A nanobody against a DUF488 family protein from Phormidium

The starting design is a 126-residue nanobody that sits with all three CDRs against a DUF488 family protein from Phormidium, covering an acidic helix and the loops beside it. Every structure here is predicted and every binding outcome is inferred from those predictions, with nothing measured.

Target: MSLRIQTSCYSKVPPSPRAICISRGMPRGKQYKRYWPLAPGPWFKSVDQDEYRRRYFAQLNQLDPVEVLCDLFELTGQLDPILLCYEPPGQFCHRRLFAEWINAQCPSWEIPEMK

Starting nanobody: QVQLQESGGGLVQAGGSLRLSCAASGNKIRRYLVGWYRQAPGKERELVASIILLRRTDYADSVKGRFTISRDNAKNTVYLQMNSLKPEDTAVYYCAAGDLAYLPDVTRDEKNYKYWGQGTQVTVSS

Backbone model:
């Protein structure tokens, strides 16, 4: 039995029990489950990538990573979560910064981007 | 960082039932993979049942259908309900916990469990 969390984007993943919105906005007319602690702060449009990384990691460092993992699985009813933002694969996005942070804090957890 | 205390063991006749409790202190039980192990005299310690998250459970084949593991996060406690007990179930039963941070792939390997209680004796008479 294994536990898995993945990242993806709204264009690839429709609303479903596994899908969790972690962006500040949500696609028009769609109802995803939402986990606000992982959405970037209001600065998200007004900084470059280096400053974005710094601010987003500062935000994440206020959280307990194990509690975040538990919260995500609770939101999905124990199904493997898929964390969603707007950016297509390969573009800079906080969903991949979260994956970096979780792996650093919880070394056995790798959070891959869906292929 | 979590302390575990078992209770509920004792002497029971074959066919009877017992409920073991594993009370956690020092941290929230929701954060852990929790397992019940047992060790009979002269035998290796074996996993009986495990629970991770709310209801992802696993059982040893020898207890499937008879034993049920459950979690009450409000009481910070994990239970093992043991029904249809057999003399072969006689053992010391241990509660054990492994940190979720290090265990995305749940296995039966004892190495996954860092924290252990002191054990409670279950004796099933024939």
């Amino acid at each position: 039995m294994s536990l898995r969390i993945q990242t993806s984007c709204y264009s690839k993943v429709p609303p479903s029990p596994r899908a969790i919105c972690i962006s500040r906005g949500m696609p028009r007319g769609k109802q995803y489950k939402r986990y606000w602690p992982l959405a970037p702060g209001p600065w998200f449009k007004s900084v470059d990538q280096d400053e974005y990384r710094r601010r987003y990691f500062a935000q994440l460092n206020q959280l307990d990573p194990v509690e975040v993992l538990c919260d995500l699985f609770e939101l999905t009813g124990q199904l493997d979560p898929i964390l969603l933002c707007y950016e297509p694969p390969g573009q800079f996005c906080h969903r991949r910064l979260f994956a970096e942070w979780i792996n650093a804090q919880c070394p056995s957890w790798e959070i891959p981007e869906m292929k | 960082q979590v302390q575990l205390q078992e209770s509920g063991g004792g002497l029971v006749q074959a066919g009877g039932s017992l409920r073991l409790s594993c009370a956690a202190s020092g941290n929230k039980i929701r954060r852990y993979l929790v397992g019940w192990y047992r060790q009979a005299p002269g035998k290796e310690r074996e996993l009986v049942a495990s629970i991770i998250l709310l209801r992802r459970t696993d059982y040893a084949d020898s207890v499937k259908g008879r034993f049920t593991i459950s979690r009450d996060n409000a009481k910070n406690t994990v239970y093992l309900q043991m029904n249809s007990l057999k003399p072969e179930d006689t053992a010391v039963y241990y509660c054990a916990a492994g940190d979720l941070a290090y265990l995305p792939d749940v296995t039966r390997d004892e190495k996954n469990y860092k924290y252990w209680g002191q054990g409670t004796q279950v004796t099933v008479s024939s």

Numbering runs sequentially along each chain and follows no antibody scheme. In CDR1, K28, R30 and R31 form salt bridges with an acidic strip made of target D64, E67, D71 and E74. In CDR2, I52, L53, L54 and R56 cover the target's N-terminus and the surface around its F73 and Q78. In CDR3, L100, A101, Y102 and P104 follow the target loop from C106 to W109, with L100 also reaching target V66. This design is the first reference, and each variant is made from, and compared with, the best design so far.

Following L100->R and L103->I in CDR3, predicted affinity for the target decreases sharply. L100 lies against target V66 and W109 and hydrogen bonds to W109 through its backbone, whereas the arginine gives these up and rests on target C70. Position 103 makes little contact either way, so the likelier cause is a charge placed on a hydrophobic patch.

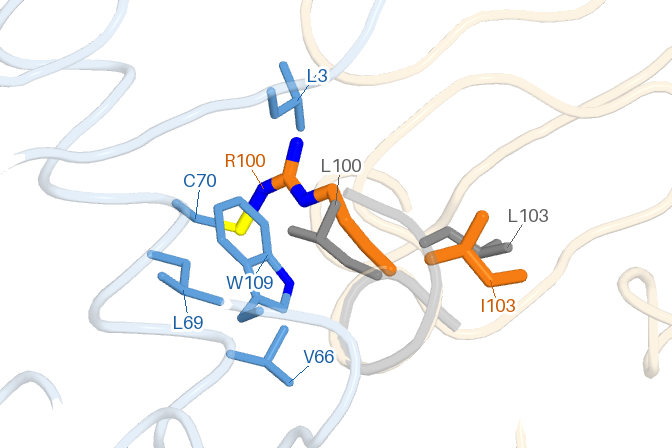
L100->R and L103->I are shown with target L3, V66, L69, C70 and W109, with old side chains gray, new ones orange and target residues blue. Only one of the repeated predictions is pictured each time, with dashes for its possible hydrogen bonds; the text counts only contacts that most of the models share.

According to the structural model, L53->D with Y102->F leaves binding essentially unaffected. The aspartate in CDR2 trades hydrophobic contact with target L3 and F73 for contact with Q78. The phenylalanine keeps the backbone hydrogen bond to target S108 but leaves P107. Binder L100 also loses its packing, so the contacts do not explain why the pair is tolerated.

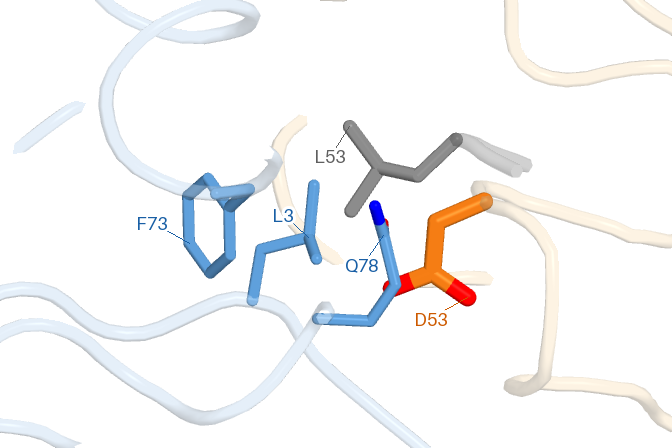
L53->D is shown beside target L3, F73 and Q78.

The predicted effect of I52->V and Y102->L on binding is neutral. Valine, still branched and nonpolar, stays on target L3 and adds M1. The leucine retains the bond to target S108, as a backbone interaction needs no aromatic ring. Elsewhere, binder D105 gains a salt bridge to target R4, while L100 stops packing against target W109.

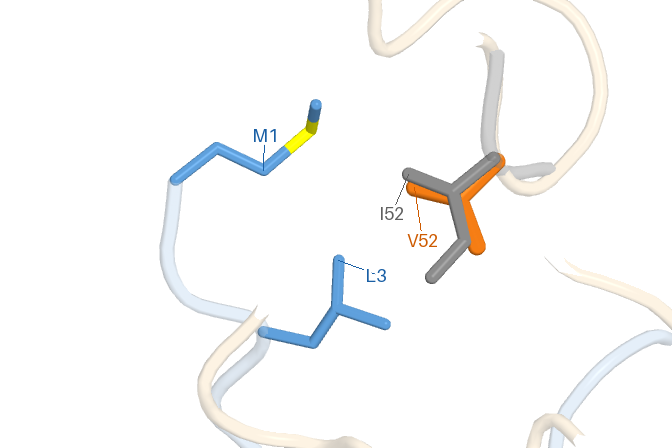
I52->V is shown with target M1 and L3.

L53->I together with L100->N likely makes the nanobody a far looser binder than the reference. The original leucines cover target L3 and F73, and V66 and W109, respectively. The variant cannot be placed reliably, so its contacts are unknown, although a polar amide at 100 seems a bigger disruption than a leucine isomer at 53.

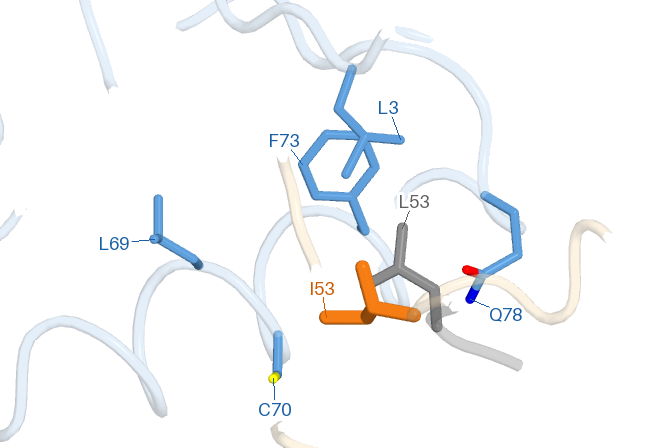
L53->I is laid onto the earlier design's pose, near target L3, L69, C70, F73 and Q78.

When Y102->L and P104->F are introduced in CDR3, the modelled complex is about as tight as before. The leucine only grazes target P107 and S108. The phenylalanine finds no stable partner, giving up the proline's main-chain hydrogen bond with target L3 and its packing against S108 and W109. Those contacts appear dispensable here.

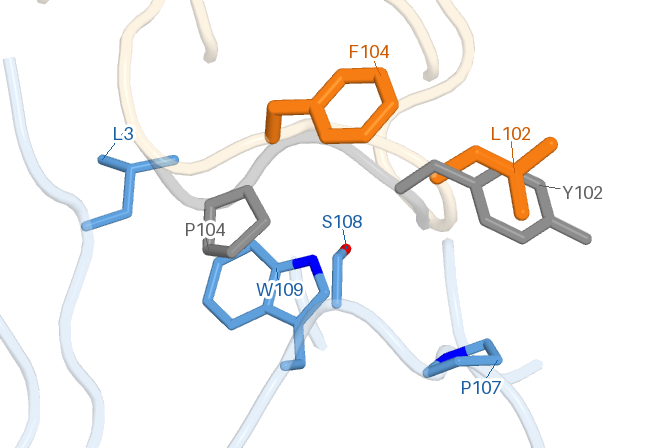
Y102->L and P104->F are shown with target L3, P107, S108 and W109.

With L100->A and P104->R, the predicted hold on the target loosens. The arginine keeps the proline's contacts, reaches target S2 and adds hydrogen bonds to the backbone of L3 and S108. The alanine, however, loses target V66 and scarcely reaches W109. Plausibly the added contacts at 104 cannot make up for the missing hydrophobic bulk at 100.

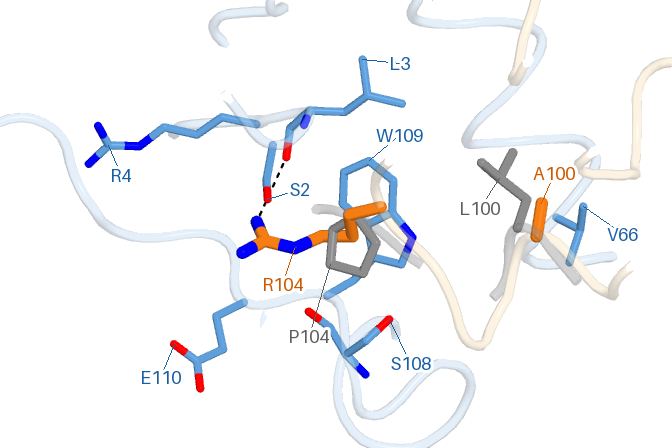
P104->R and L100->A are shown among target S2, L3, V66, S108 and W109.

Computed affinity decreases following L54->R in CDR2 and A101->V in CDR3. The valine sits on target C106 as the alanine does. The arginine preserves the contacts with target Q78 and forms a salt bridge with E74, but binder R30 loses its own bridge to that glutamate, suggesting that the arginines compete. CDR3 also loses packing against target P107 and W109, so either substitution could be responsible.

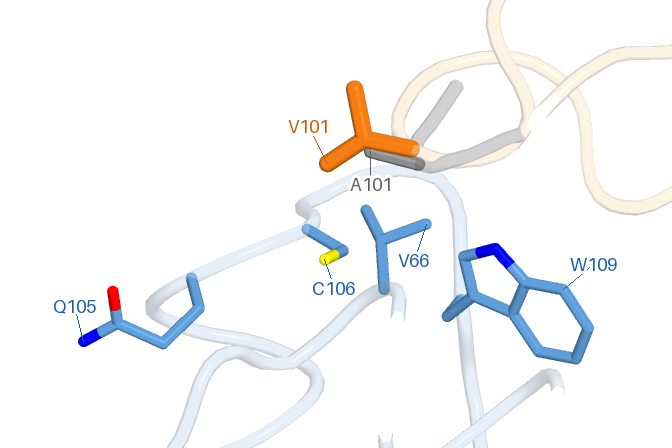
A101->V is shown with target V66, Q105, C106 and W109.

According to the model, R30->K with L100->P greatly decreases binding. No dependable pose emerges, so any explanation rests on the reference, where R30 in CDR1 bridges target E67, D71 and E74. Lysine may not span those acids as a guanidinium group does, and proline may distort CDR3 where it meets target V66 and W109.

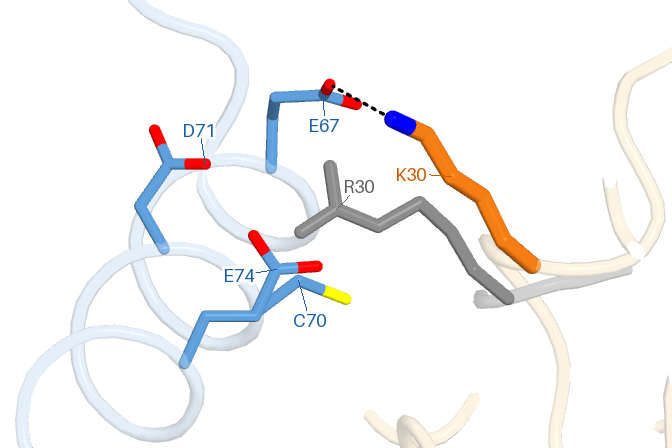
R30->K is shown with target E67, C70, D71 and E74.

The computed effect of R30->S and P104->V is strongly negative. Serine is short and uncharged, so it loses the salt bridges to the target helix and merely brushes C70. The valine disengages from target L3, S108 and W109, while the backbones of binder A101 and L103 bond to S108. Since a similar withdrawal is tolerated in the variant with F104, suspicion falls on the loss of R30.

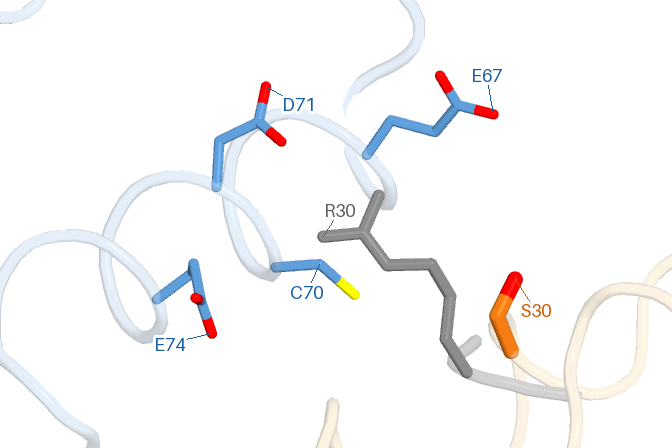
R30->S is shown beside target E67, C70, D71 and E74.

P104->L with D105->L is expected to make the nanobody neither tighter nor looser. Neither leucine settles on the target, whereas the proline is well engaged and the aspartate skims the target's N-terminus. Binder A101 and L103 again form backbone hydrogen bonds to target S108, which may compensate for the proline's contacts.

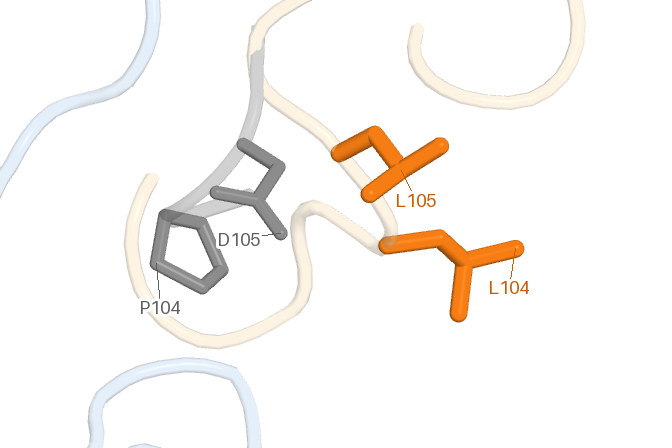
P104->L and D105->L are shown with the old binder laid onto the new pose and no target residue close enough to draw.

When I52->F and Y102->W are introduced, the predicted complex is much weaker. The phenylalanine in CDR2 touches target M1 as well as L3, just as the tolerated valine does, so its contacts alone do not explain the drop. The tryptophan loses target P107 and the hydrogen bond to S108. One or both larger rings may be hard to accommodate.

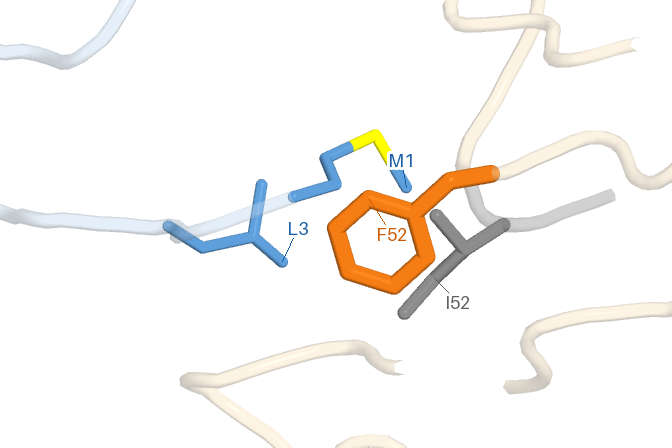
I52->F is shown with target M1 and L3.

With L53->K and R56->N in CDR2, the modelled hold loosens greatly. R56 lies across target M1 and L3, bonds to the backbone of S2 and Q78 and pairs with D80, but the shorter, neutral asparagine only grazes M1. The lysine leaves target L3 and F73 for Q78, and CDR3 loses packing too. The tolerated aspartate at 53 makes the same move, which points toward R56, though the lysine's opposite charge could also matter.

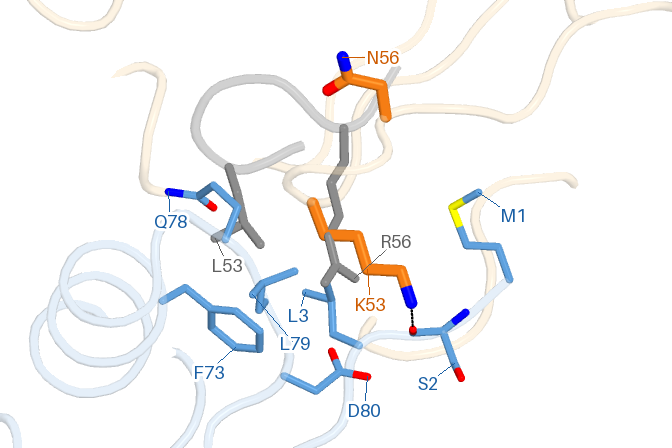
R56->N and L53->K are shown among target M1, S2, L3, F73, Q78 and D80.

Following R31->K in CDR1 and P104->H in CDR3, predicted affinity increases. The lysine keeps the salt bridge to target D64 and the contact with V66, and now lies against E67 instead of pairing with it. The histidine has no lasting contact, and binder A101 and L103 bond to target S108. That rearrangement also occurs in variants that do not improve, so the contacts leave the gain unexplained. Both substitutions are carried forward in the new reference.

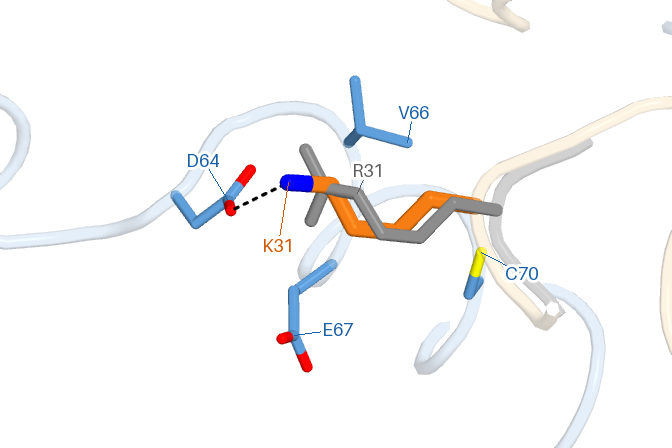
R31->K is shown with target D64, V66, E67 and C70.

According to the structural model, H104->N with V106->L increases binding. Unlike the histidine, the asparagine makes the main-chain hydrogen bond with target L3, bonds to the backbone of S108 and rests on W109. Binder Y102 and D105 gain hydrogen bonds to target S108 and M1, respectively, though some other contacts go. Position 106 loses its slight touch on target M1. A compact amide linking these target segments is a reasonable explanation, but it is not tested alone. This variant becomes the reference.

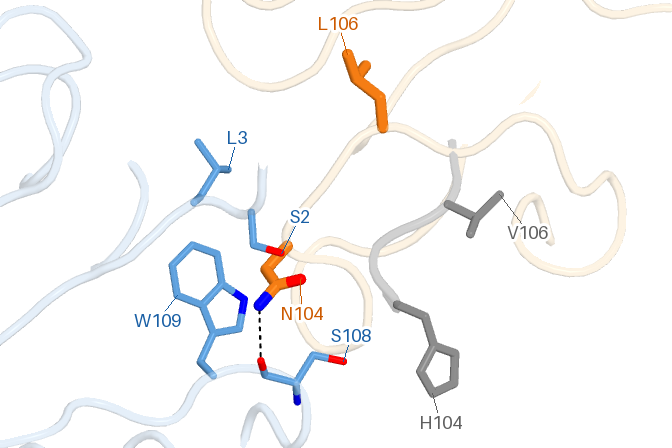
H104->N and V106->L are shown near target S2, L3, S108 and W109, with the old binder laid onto the new pose.

The predicted effect of K28->M and L100->E is severely negative. The variant has no trustworthy placement from which to read contacts. Methionine cannot make the CDR1 lysine's salt bridge to target E67, and glutamate would put a charge against hydrophobic V66, on an already acidic face of the target. Both could contribute.

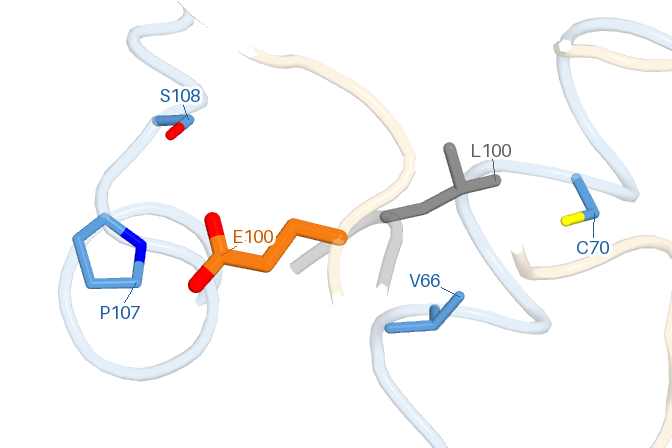
L100->E is laid onto the earlier design's pose, near target V66, C70, P107 and S108.

K31->R with N104->P likely makes the nanobody a looser binder than the reference. Both restore starting residues. The arginine regains its bridge to target E67, and the proline keeps the bond with target L3 but lacks the asparagine's bond to the S108 backbone. Since L106 is still present, the reference's advantage appears to depend on K31, N104 or both.

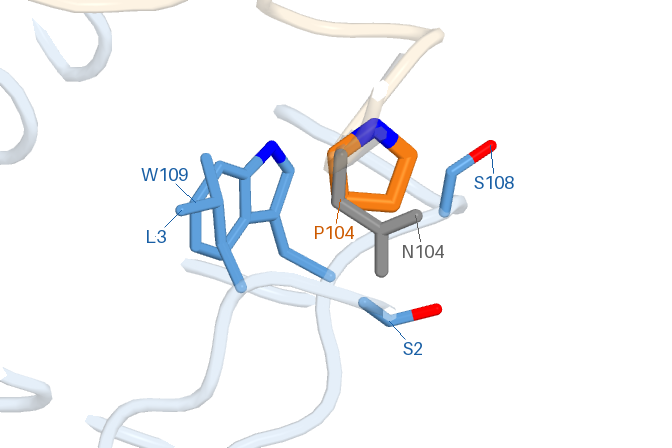
N104->P is shown with target S2, L3, S108 and W109.

When R30->T and D105->P are introduced, the complex is predicted to be far weaker, and its geometry is uncertain. Threonine has neither the reach nor the charge that R30 brings to target E67, D71 and E74. Proline would likely forfeit the hydrogen bonds from D105 to the backbone of target M1 and S2. The reference stands.

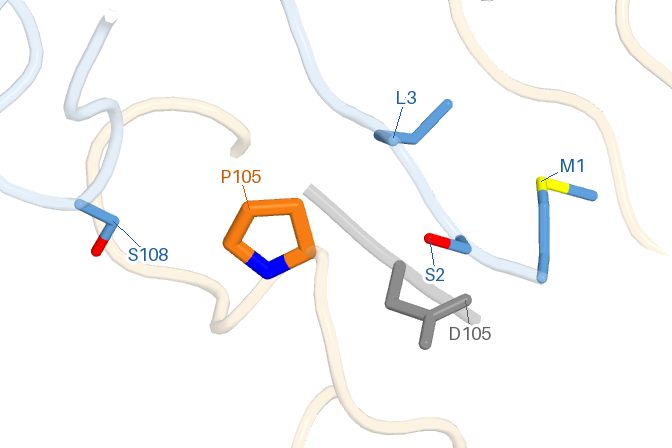
D105->P is shown with target M1, S2, L3 and S108.

The best design overall carries R31->K, P104->N and V106->L. It has a confidently modelled interface and is predicted to bind far better than the starting nanobody.

Final nanobody: QVQLQESGGGLVQAGGSLRLSCAASGNKIRKYLVGWYRQAPGKERELVASIILLRRTDYADSVKGRFTISRDNAKNTVYLQMNSLKPEDTAVYYCAAGDLAYLNDLTRDEKNYKYWGQGTQVTVSS

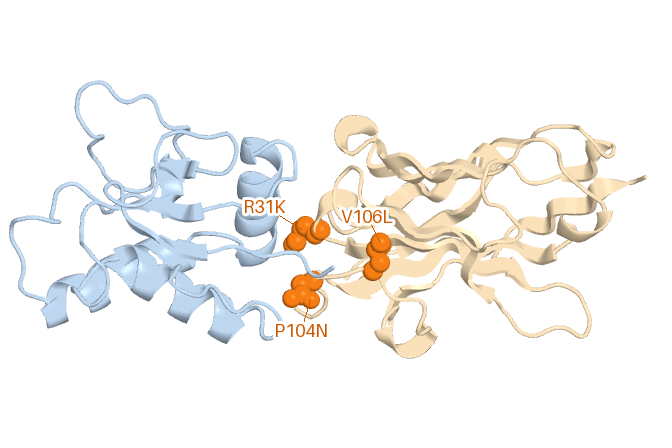
The whole final complex is shown with the target pale blue, the binder pale orange and the side chains that differ from the start as orange spheres.

The predictions favor a binder that meets the target's acidic strip with positive charge and the adjacent patch at V66 and W109 with an aliphatic side chain. Arginine at 30 and leucine at 100 are the best-supported choices, since every variant replacing either fares worse, although always alongside a second substitution. Lysines at 28 and 31 complete the charged face. In CDR2, the favored arrangement is a modest aliphatic residue at 52 and arginine at 56 over the target's N-terminus. Position 104 tolerates several side chains, but the best design has asparagine there and aspartate at 105, both bonding to target backbone.

The predictions argue against charged, polar, small or proline residues at 100, and against shortening R30, even to lysine. More tentatively, they disfavor enlarging 52 and 102 together with aromatics, pairing lysine at 53 with the loss of R56, and adding an arginine at 54 that may compete for an acid the binder already engages.